Amino acid replacements in a minibinder designed against a bacterial manganese transport regulator

The target was the bacterial manganese transport regulator.

Target sequence: MEKPALTDAIQDYLREIYKLGSEEDPVSVTALAKRLGVSPASASAMVKKLAALGLAEHRPYGGVTLTAAGERVALEIIRHHRLLELYLAETLGLDIDDVHDEAERLEHAISEELEAKIDRALGYPTHDPHGDPIPDRDLKWPQSAAAASSRRAKRSPRSFTR

Starting binder sequence: MTPQEQFDQILERAIDLQEEAFDIPEEDNPKLAEAYRIRDEAYTFEAIERLLNGKMTEEDVAKIEAFIDAMEEALQ

Computed backbone of the complex, before any changes:
Amino acid sequence: MEKPALTDAIQDYLREIYKLGSEEDPVSVTALAKRLGVSPASASAMVKKLAALGLAEHRPYGGVTLTAAGERVALEIIRHHRLLELYLAETLGLDIDDVHDEAERLEHAISEELEAKIDRALGYPTHDPHGDPIPDRDLKWPQSAAAASSRRAKRSPRSFTR
Amino acid sequence: MTPQEQFDQILERAIDLQEEAFDIPEEDNPKLAEAYRIRDEAYTFEAIERLLNGKMTEEDVAKIEAFIDAMEEALQ
């Protein structure tokens, strides 16, 4: 059974809003459109849908912010992506340069059950093969990542502050 | 008609109402503030997960319809 294209787009947008929020808050629609490679009109239309779904808040001159629900969806996709990258690299031996694109293709498709099995098979990892932290099953950032992130503070996940 | 299909029918109305309310301060419209509170109760993480997986329930749709009704009341 295939997921609808709308649900994949929702997840992609929420993930990118979350990531951009570490650099600017609220996130501008222009920055979001550029990051996603879509027109500003397309980004604006999707942000309105996210707002109607209670996943984001948007004011035309105030940018976009995630609601608590939107943030949780974003963190789940980040967790899916980073677990998949580590699994593909460590267990299946894919080249580190190839794991990102493959994880992007798969991240919308994995079930929560499959994610849990991957997490266990990897020994409940805290970081992906690029050294980025992986949200845990409660969608919390690893404590050691928070302490060790001084070298990466400019890229630190937003959830450590809210 | 399934609850997922019912939601698809009401989604455009929810978008239109939120666009109509975009410039209205909540401090000047307590009904609007109440409508947004109803929205927050309708869109729990569990409800959003059901939506994203095509598994919305009749209760999920009813809560979103209550949000739409509250918005319509606020914007009269």
């Amino acid at each position: 059974m295939e997921k609808p294209a709308l649900t994949d787009a929702i997840q992609d947008y929420l993930r990118e809003i979350y990531k951009l929020g570490s650099e600017e808050d609220p996130v501008s629609v222009t920055a979001l459109a550029k990051r996603l490679g879509v027109s500003p009109a397309s980004a604006s239309a999707m942000v309105k849908k996210l707002a109607a779904l209670g996943l984001a808040e948007h004011r035309p001159y105030g940018g976009v912010t995630l609601t608590a629900a939107g943030e949780r969806v974003a963190l789940e996709i980040i967790r899916h992506h980073r677990l998949l990258e580590l699994y593909l690299a460590e267990t299946l031996g894919l080249d580190i340069d190839d794991v990102h694109d493959e994880a992007e293709r798969l991240e919308h498709a994995i079930s929560e059950e499959l994610e849990a099995k991957i997490d266990r098979a990897l020994g409940y990892p805290t970081h992906d093969p690029h050294g980025d932290p992986i949200p845990d099953r409660d969608l919390k950032w690893p404590q050691s990542a928070a302490a060790a992130s001084s070298r990466r503070a400019k890229r630190s996940p937003r959830s450590f502050t809210r | 008609m399934t609850p997922q299909e019912q939601f698809d029918q009401i989604l455009e109305r929810a978008i239109d109402l939120q666009e109509e309310a975009f410039d209205i301060p909540e401090e000047d419209n307590p009904k609007l503030a109440e409508a947004y509170r109803i929205r927050d109760e309708a869109y729990t993480f569990e409800a959003i997960e059901r939506l994203l997986n095509g598994k919305m329930t009749e209760e999920d749709v009813a809560k979103i319809e209550a949000f739409i009704d509250a918005m319509e009341e606020a914007l009269q």

All structures and binding outcomes described here were predicted by computation, and none was measured.

The first mutant was Ile15→Val + Ile48→Val. Binder Ile15, in helix 1, lay against target Lys49, and binder Ile48, in helix 3, against target Leu55. When both replacements were introduced, predicted affinity held about level. The valines kept these contacts and Val15 also reached target Ala52, while binder Gln18 gained target Ala51 and binder Tyr43 lost its hold on Ala52. Small gains and losses may have cancelled. The starting design remained the baseline.

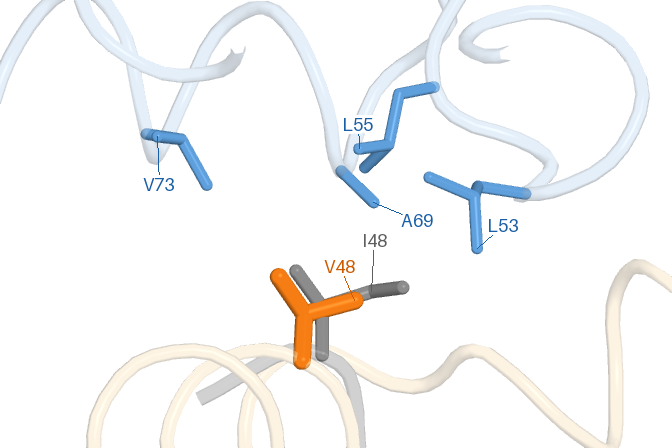
Ile48→Val with target Leu53, Leu55, Ala69 and Val73, showing the old side chain in gray, the new one in orange and target residues in blue. Each close-up shows one of several predicted models, with close polar atoms joined by dashes; some don't hold up in repeat predictions, and the text doesn't count them.

Asp8→Glu + Asn53→Arg changed binder residues in helices 1 and 3, neither of which touched the target consistently. In silico, the pair raised affinity. Glu8 only grazed target Thr7, but Arg53 formed salt bridges with target Glu76 and Glu112; binder Tyr43 lost its contacts with target Ala52 and Gly54. A long, positive side chain reaching two acidic residues was the likelier source of the gain, although it was not tested alone. This mutant became the baseline.

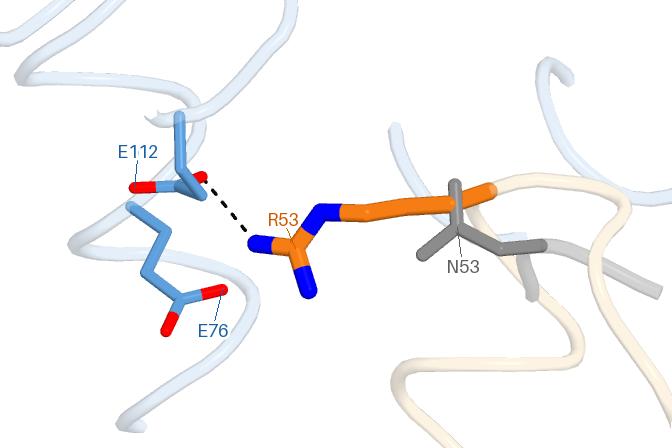
Asn53→Arg with target Glu76 and Glu112.

Leu11→Gln + Ile15→Trp altered neighboring turns of binder helix 1, where Leu11 rested on target Leu53 and Ile15 on target Lys49. For this variant, predicted binding deteriorated sharply, and no reliable complex was obtained. A polar amide would be a poor partner for leucine, and tryptophan may have been too bulky, but the two effects could not be separated. Neither replacement was kept.

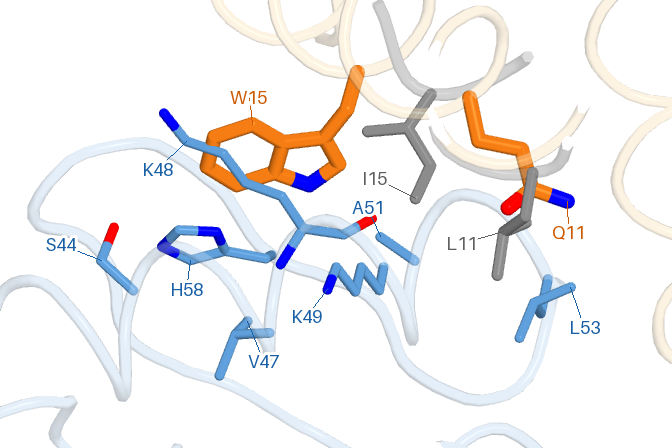
Leu11→Gln + Ile15→Trp, laid onto the baseline pose, with target residues including Lys48, Lys49 and Leu53.

Gln18→Met replaced a helix 1 residue of the binder that lay against target Ala52. With methionine in its place, predicted affinity fell steeply, and the binder could not be positioned with confidence. Methionine is similar in length but lacks the hydrogen-bonding amide; the one known contact, with an alanine, did not explain so large a loss. Gln18 was retained.

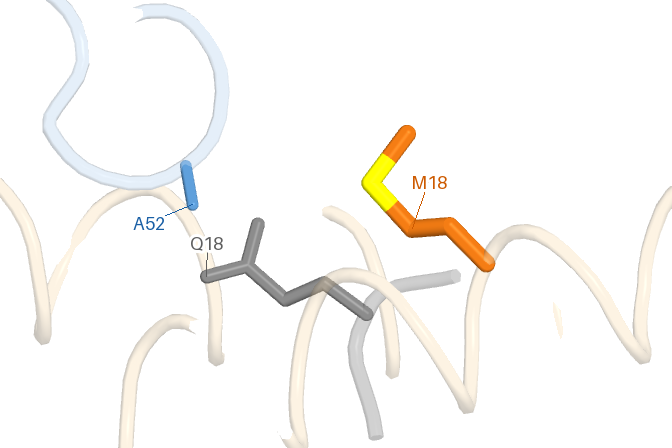
Gln18→Met, laid onto the baseline pose, with target Ala52.

Leu52→Phe enlarged a binder residue in helix 3 that nestled among target Thr7, Ile10, Gln11 and Val73. In silico, it lowered affinity greatly and left the binding mode uncertain. Because this was a single replacement, the loss could be assigned to it: a rigid aromatic ring probably fitted poorly in a hollow suited to leucine. The baseline stood.

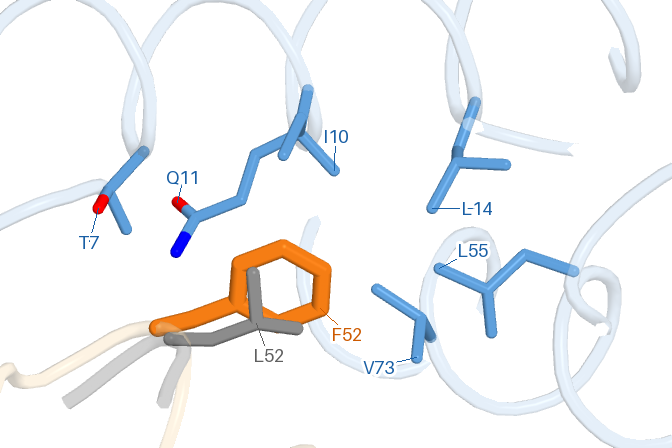
Leu52→Phe with target Thr7, Ile10, Gln11, Leu14, Leu55 and Val73.

Leu11→Met + Arg39→Glu changed the binder leucine touching target Leu53 and a helix 2 arginine that brushed target Ala52. Modelled binding was much weaker for this variant, which had no dependable placement and was discarded. Methionine kept position 11 hydrophobic, so either leucine's branched shape mattered or the charge reversal at position 39 was costly.

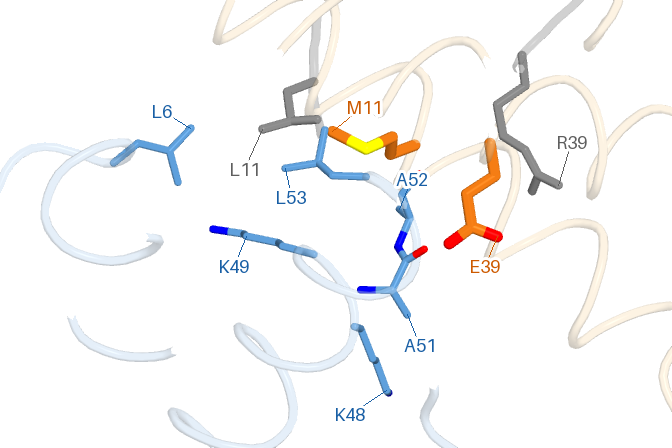
Leu11→Met + Arg39→Glu, laid onto the baseline pose, with target residues including Lys49, Ala52 and Leu53.

Leu11→Val + Glu12→Asp shortened adjacent binder side chains, the first in contact with target Leu53 and the second just reaching target Lys49. When both were introduced, expected affinity dropped far below the baseline, and no credible complex emerged. The shorter residues may have fallen short of their partners, and both favor helices less. All three mutants lacking Leu11 had fared badly, suggesting that it mattered, though each carried a second replacement. The baseline was unchanged.

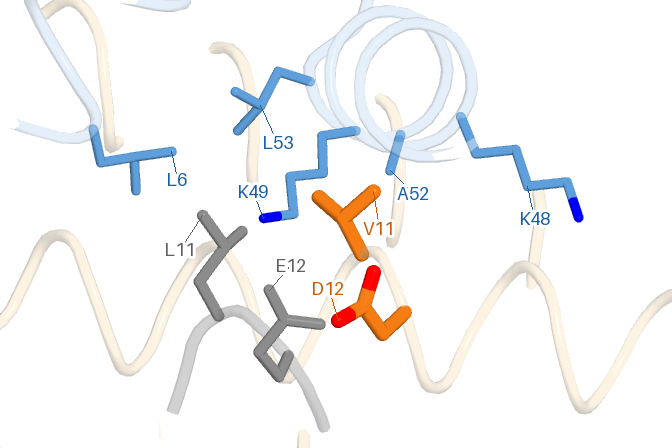
Leu11→Val + Glu12→Asp, laid onto the baseline pose, with target residues including Leu6, Lys49 and Leu53.

Ile15→Gln + Arg39→Val involved the binder's contact with target Lys49 and its marginal one with target Ala52. In silico, the pair lowered affinity severely, gave no trustworthy arrangement and was dropped. Lysine has a hydrocarbon stem beneath its charged tip, which isoleucine may have covered better than polar glutamine. Loss of Arg39, shared with an earlier unfavorable mutant, was also a possible cause.

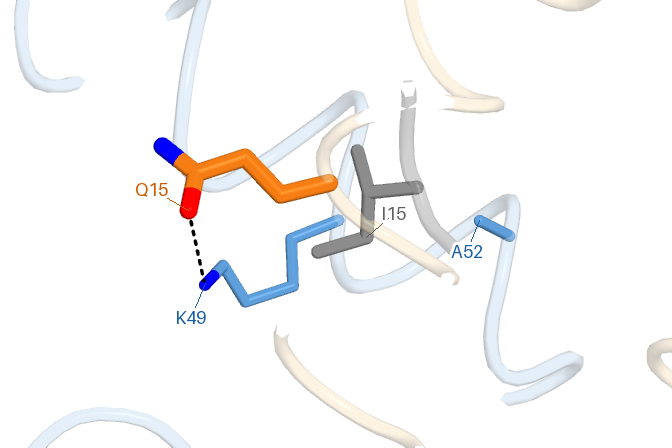
Ile15→Gln with target Lys49 and Ala52.

Phe45→Ile + Arg53→Tyr lay in binder helix 3, where Phe45 covered target Ala69 and Arg72, and Arg53 paired with target Glu76 and Glu112. For this variant, binding probably deteriorated. Ile45 kept the same partners, whereas Tyr53 gave up both salt bridges for a hydrogen bond and contact with target His80. This suggested that charge pairing was worth more here, although the smaller residue at position 45 could have contributed. Neither replacement was adopted.

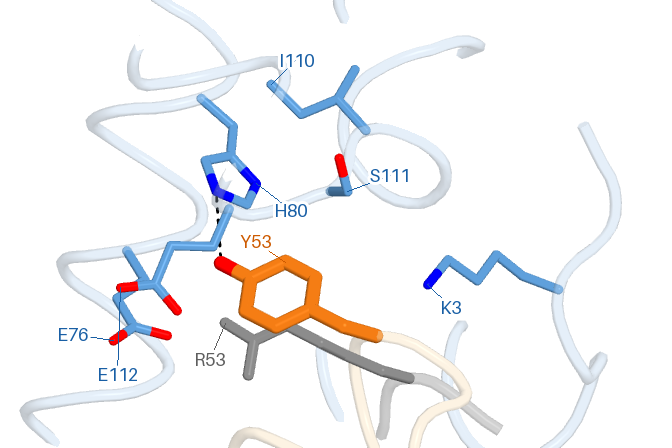
Arg53→Tyr with target residues including Glu76, His80 and Glu112.

Tyr43→Trp + Leu52→Phe changed a binder loop residue resting on target Leu53 and the leucine seated among target Thr7, Ile10, Gln11 and Val73. With both in place, predicted affinity fell, and the binder shifted. Trp43 hydrogen-bonded to the backbone of target Leu53, and binder Phe22 and Arg39 gained contacts. However, Phe52 missed target Ile10, binder Phe45 left target Ala69, and binder Leu51 left target Leu53. The larger rings apparently displaced helix 3, and the baseline was kept.

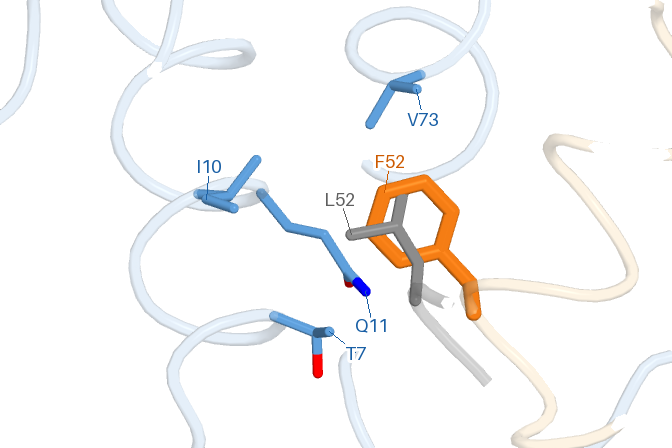
Leu52→Phe with target Thr7, Ile10, Gln11 and Val73.

Phe7→Tyr + Leu52→Tyr altered a binder helix 1 contact with target Leu53, along with the same leucine beside target Ile10 and Val73. In silico, the pair lowered affinity, and the binder's position was unresolved. Both replacements brought hydroxyl groups to largely nonpolar contacts. Their effects were not separable, but the result agreed with a poor fit for aromatic rings at position 52. The mutant was set aside.

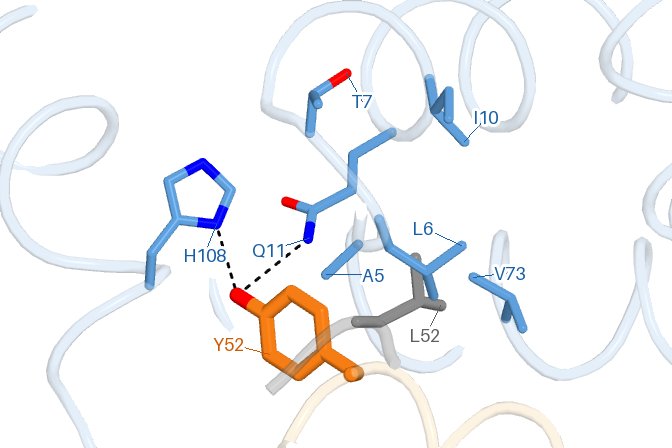
Leu52→Tyr with target residues including Thr7, Ile10, Gln11 and Val73.

Ile15→Val + Lys55→Glu combined trimming the binder residue against target Lys49 with reversing the charge of a binder loop residue that had no persistent target contact. For this variant, binding probably improved. Val15 touched both target Lys48 and Lys49, Glu55 still had no partner, and a salt bridge between binder Glu49 and target Arg72 disappeared. Valine may have fitted the lysine stems better, but it had brought no net gain alongside Ile48→Val, so an indirect effect of Glu55 was also possible. Both replacements entered the baseline.

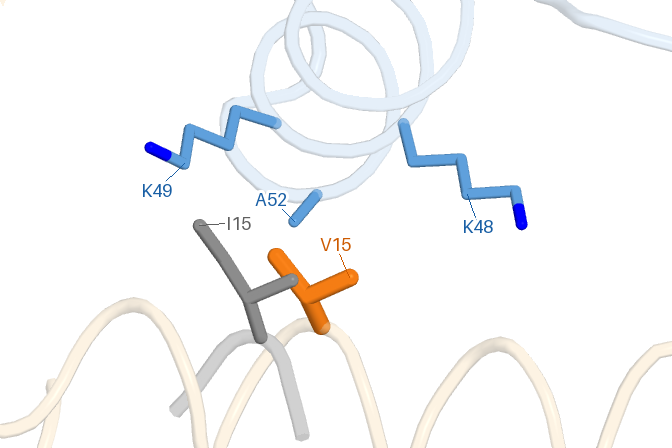
Ile15→Val with target Lys48, Lys49 and Ala52.

Glu49→His replaced a binder helix 3 carboxylate that sat near the like charges of target Glu76 and Glu112. When histidine was introduced, predicted affinity was essentially unchanged. His49 lay against Glu76 and hydrogen-bonded to it. Exchanging an apparent repulsion for a hydrogen bond looked favorable, and the contacts did not explain the lack of benefit. Glu49 stayed in the baseline.

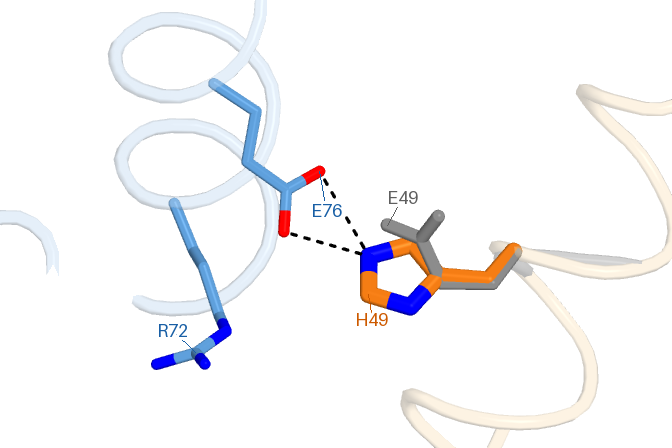
Glu49→His with target Arg72 and Glu76.

Tyr43→Leu changed the binder loop residue whose only steady partner was target Leu53. In silico, this single replacement raised affinity. Leu43 kept that contact and added no others, so the gain probably reflected a closer fit between two aliphatic side chains, without a bulky ring or hydroxyl to accommodate. The mutant became the baseline.

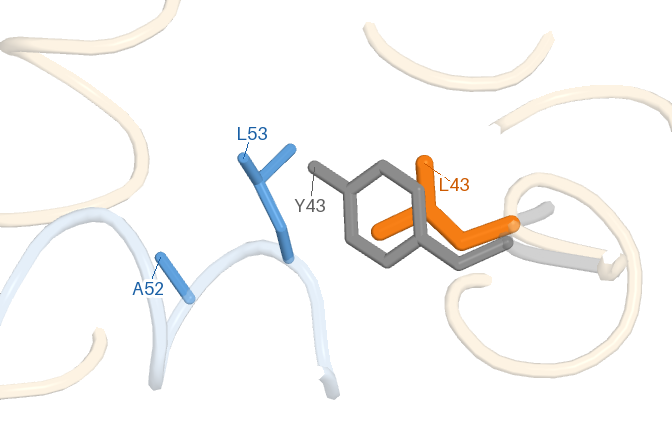
Tyr43→Leu with target Ala52 and Leu53.

Phe7→Trp + Glu8→Ile changed adjacent residues of binder helix 1, which touched target Leu53 and Leu6, respectively. Modelled binding deteriorated for this variant. Both new residues kept those partners, but binder Leu11 lost target Lys49, and binder Leu51 lost target Leu53. The larger ring may have crowded its neighbors around Leu53, although an effect of Ile8 was not excluded. Neither was carried forward.

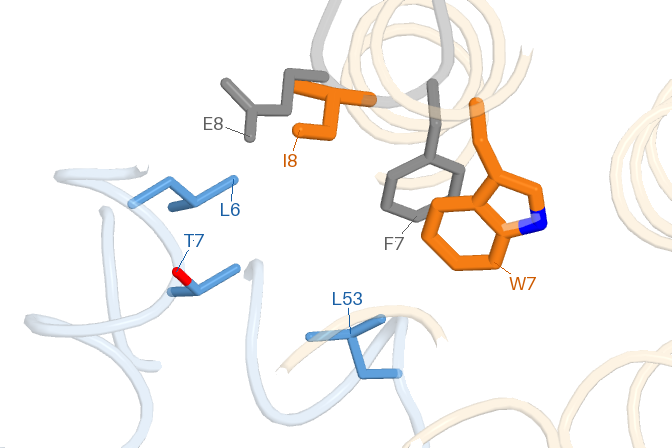
Phe7→Trp + Glu8→Ile with target Leu6, Thr7 and Leu53.

Phe22→Pro + Leu51→Val replaced a binder helix 1 ring lying on target Arg59 and Pro60 and a helix 3 leucine touching target Leu53. When both were introduced, predicted affinity fell. Pro22 made no lasting contact, Val51 merely skimmed target Thr7, and binder Ile48 also lost target Leu53. Both smaller residues probably left nonpolar surface uncovered, and proline may have disturbed its helix. The baseline was retained.

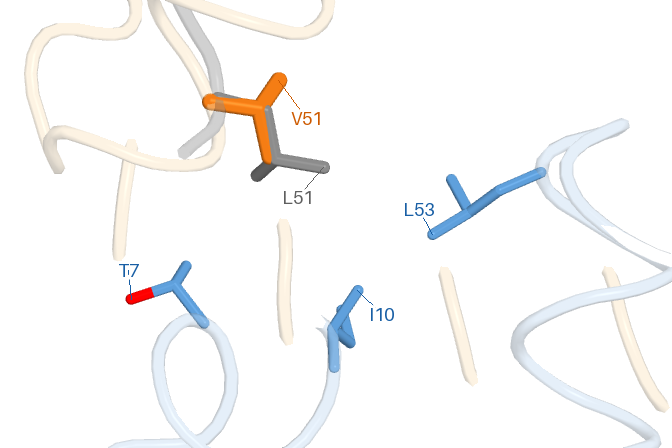
Leu51→Val with target Thr7, Ile10 and Leu53.

Gln4→Glu + Leu51→Trp altered a binder helix 1 residue in slight contact with target Thr7 and the leucine beside target Leu53. In silico, the pair lowered affinity. Glu4 had no stable partner, while Trp51 spread across target Leu6, Thr7, Ile10 and Leu53, and binder Leu52 lost Ile10. The ring's wider reach may have come at the cost of seating Leu52 properly, although Glu4 could also have contributed. The mutant was not kept.

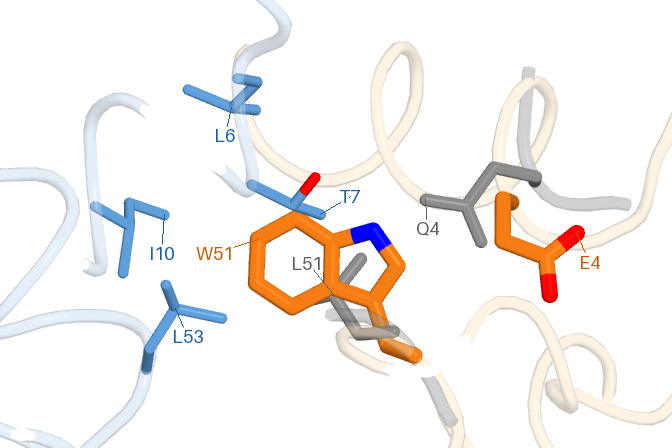
Gln4→Glu + Leu51→Trp with target Leu6, Thr7, Ile10 and Leu53.

The best design overall carried Asp8→Glu + Ile15→Val + Tyr43→Leu + Asn53→Arg + Lys55→Glu. It had a confidently modelled interface and was predicted to bind far better than the starting design.

Final binder sequence: MTPQEQFEQILERAVDLQEEAFDIPEEDNPKLAEAYRIRDEALTFEAIERLLRGEMTEEDVAKIEAFIDAMEEALQ

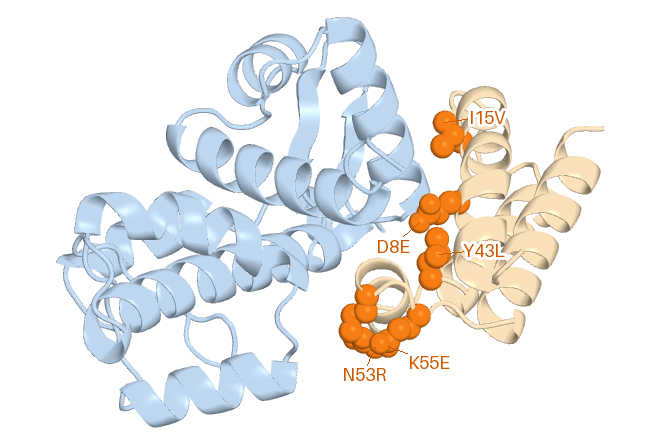
The final complex, with the target in pale blue, the binder in pale orange and side chains that differ from the start as orange spheres.

Overall, the predictions favored closely fitted hydrophobic side chains around target Leu53, supplied by binder Phe7, Leu11, Leu43, Ile48 and Leu51, and a leucine at binder position 52 among target Thr7, Ile10, Gln11 and Val73. Along helix 1, they favored a small branched residue at position 15 against target Lys48 and Lys49, with binder Glu19 and Glu12 forming the respective salt bridges, and Gln18 beside target Ala52. Binder Phe22 covered target Arg59 and Pro60, and binder Phe45 covered target Ala69, Arg72 and Val73. Arginine appeared preferable at binder position 53, near target Glu76 and Glu112, although its salt bridges were not among the final model's steady contacts.

The predictions disfavored aromatic rings at binder position 52 and methionine at 18. On the weaker evidence of paired replacements, they also argued against replacing Leu11 or Arg39, enlarging Phe7, placing polar or bulky residues at 15, shrinking Phe22, or changing the size of Leu51. Additional contacts and hydrogen bonds did not by themselves improve predicted binding, and the fit of medium-sized aliphatic side chains appeared to matter more.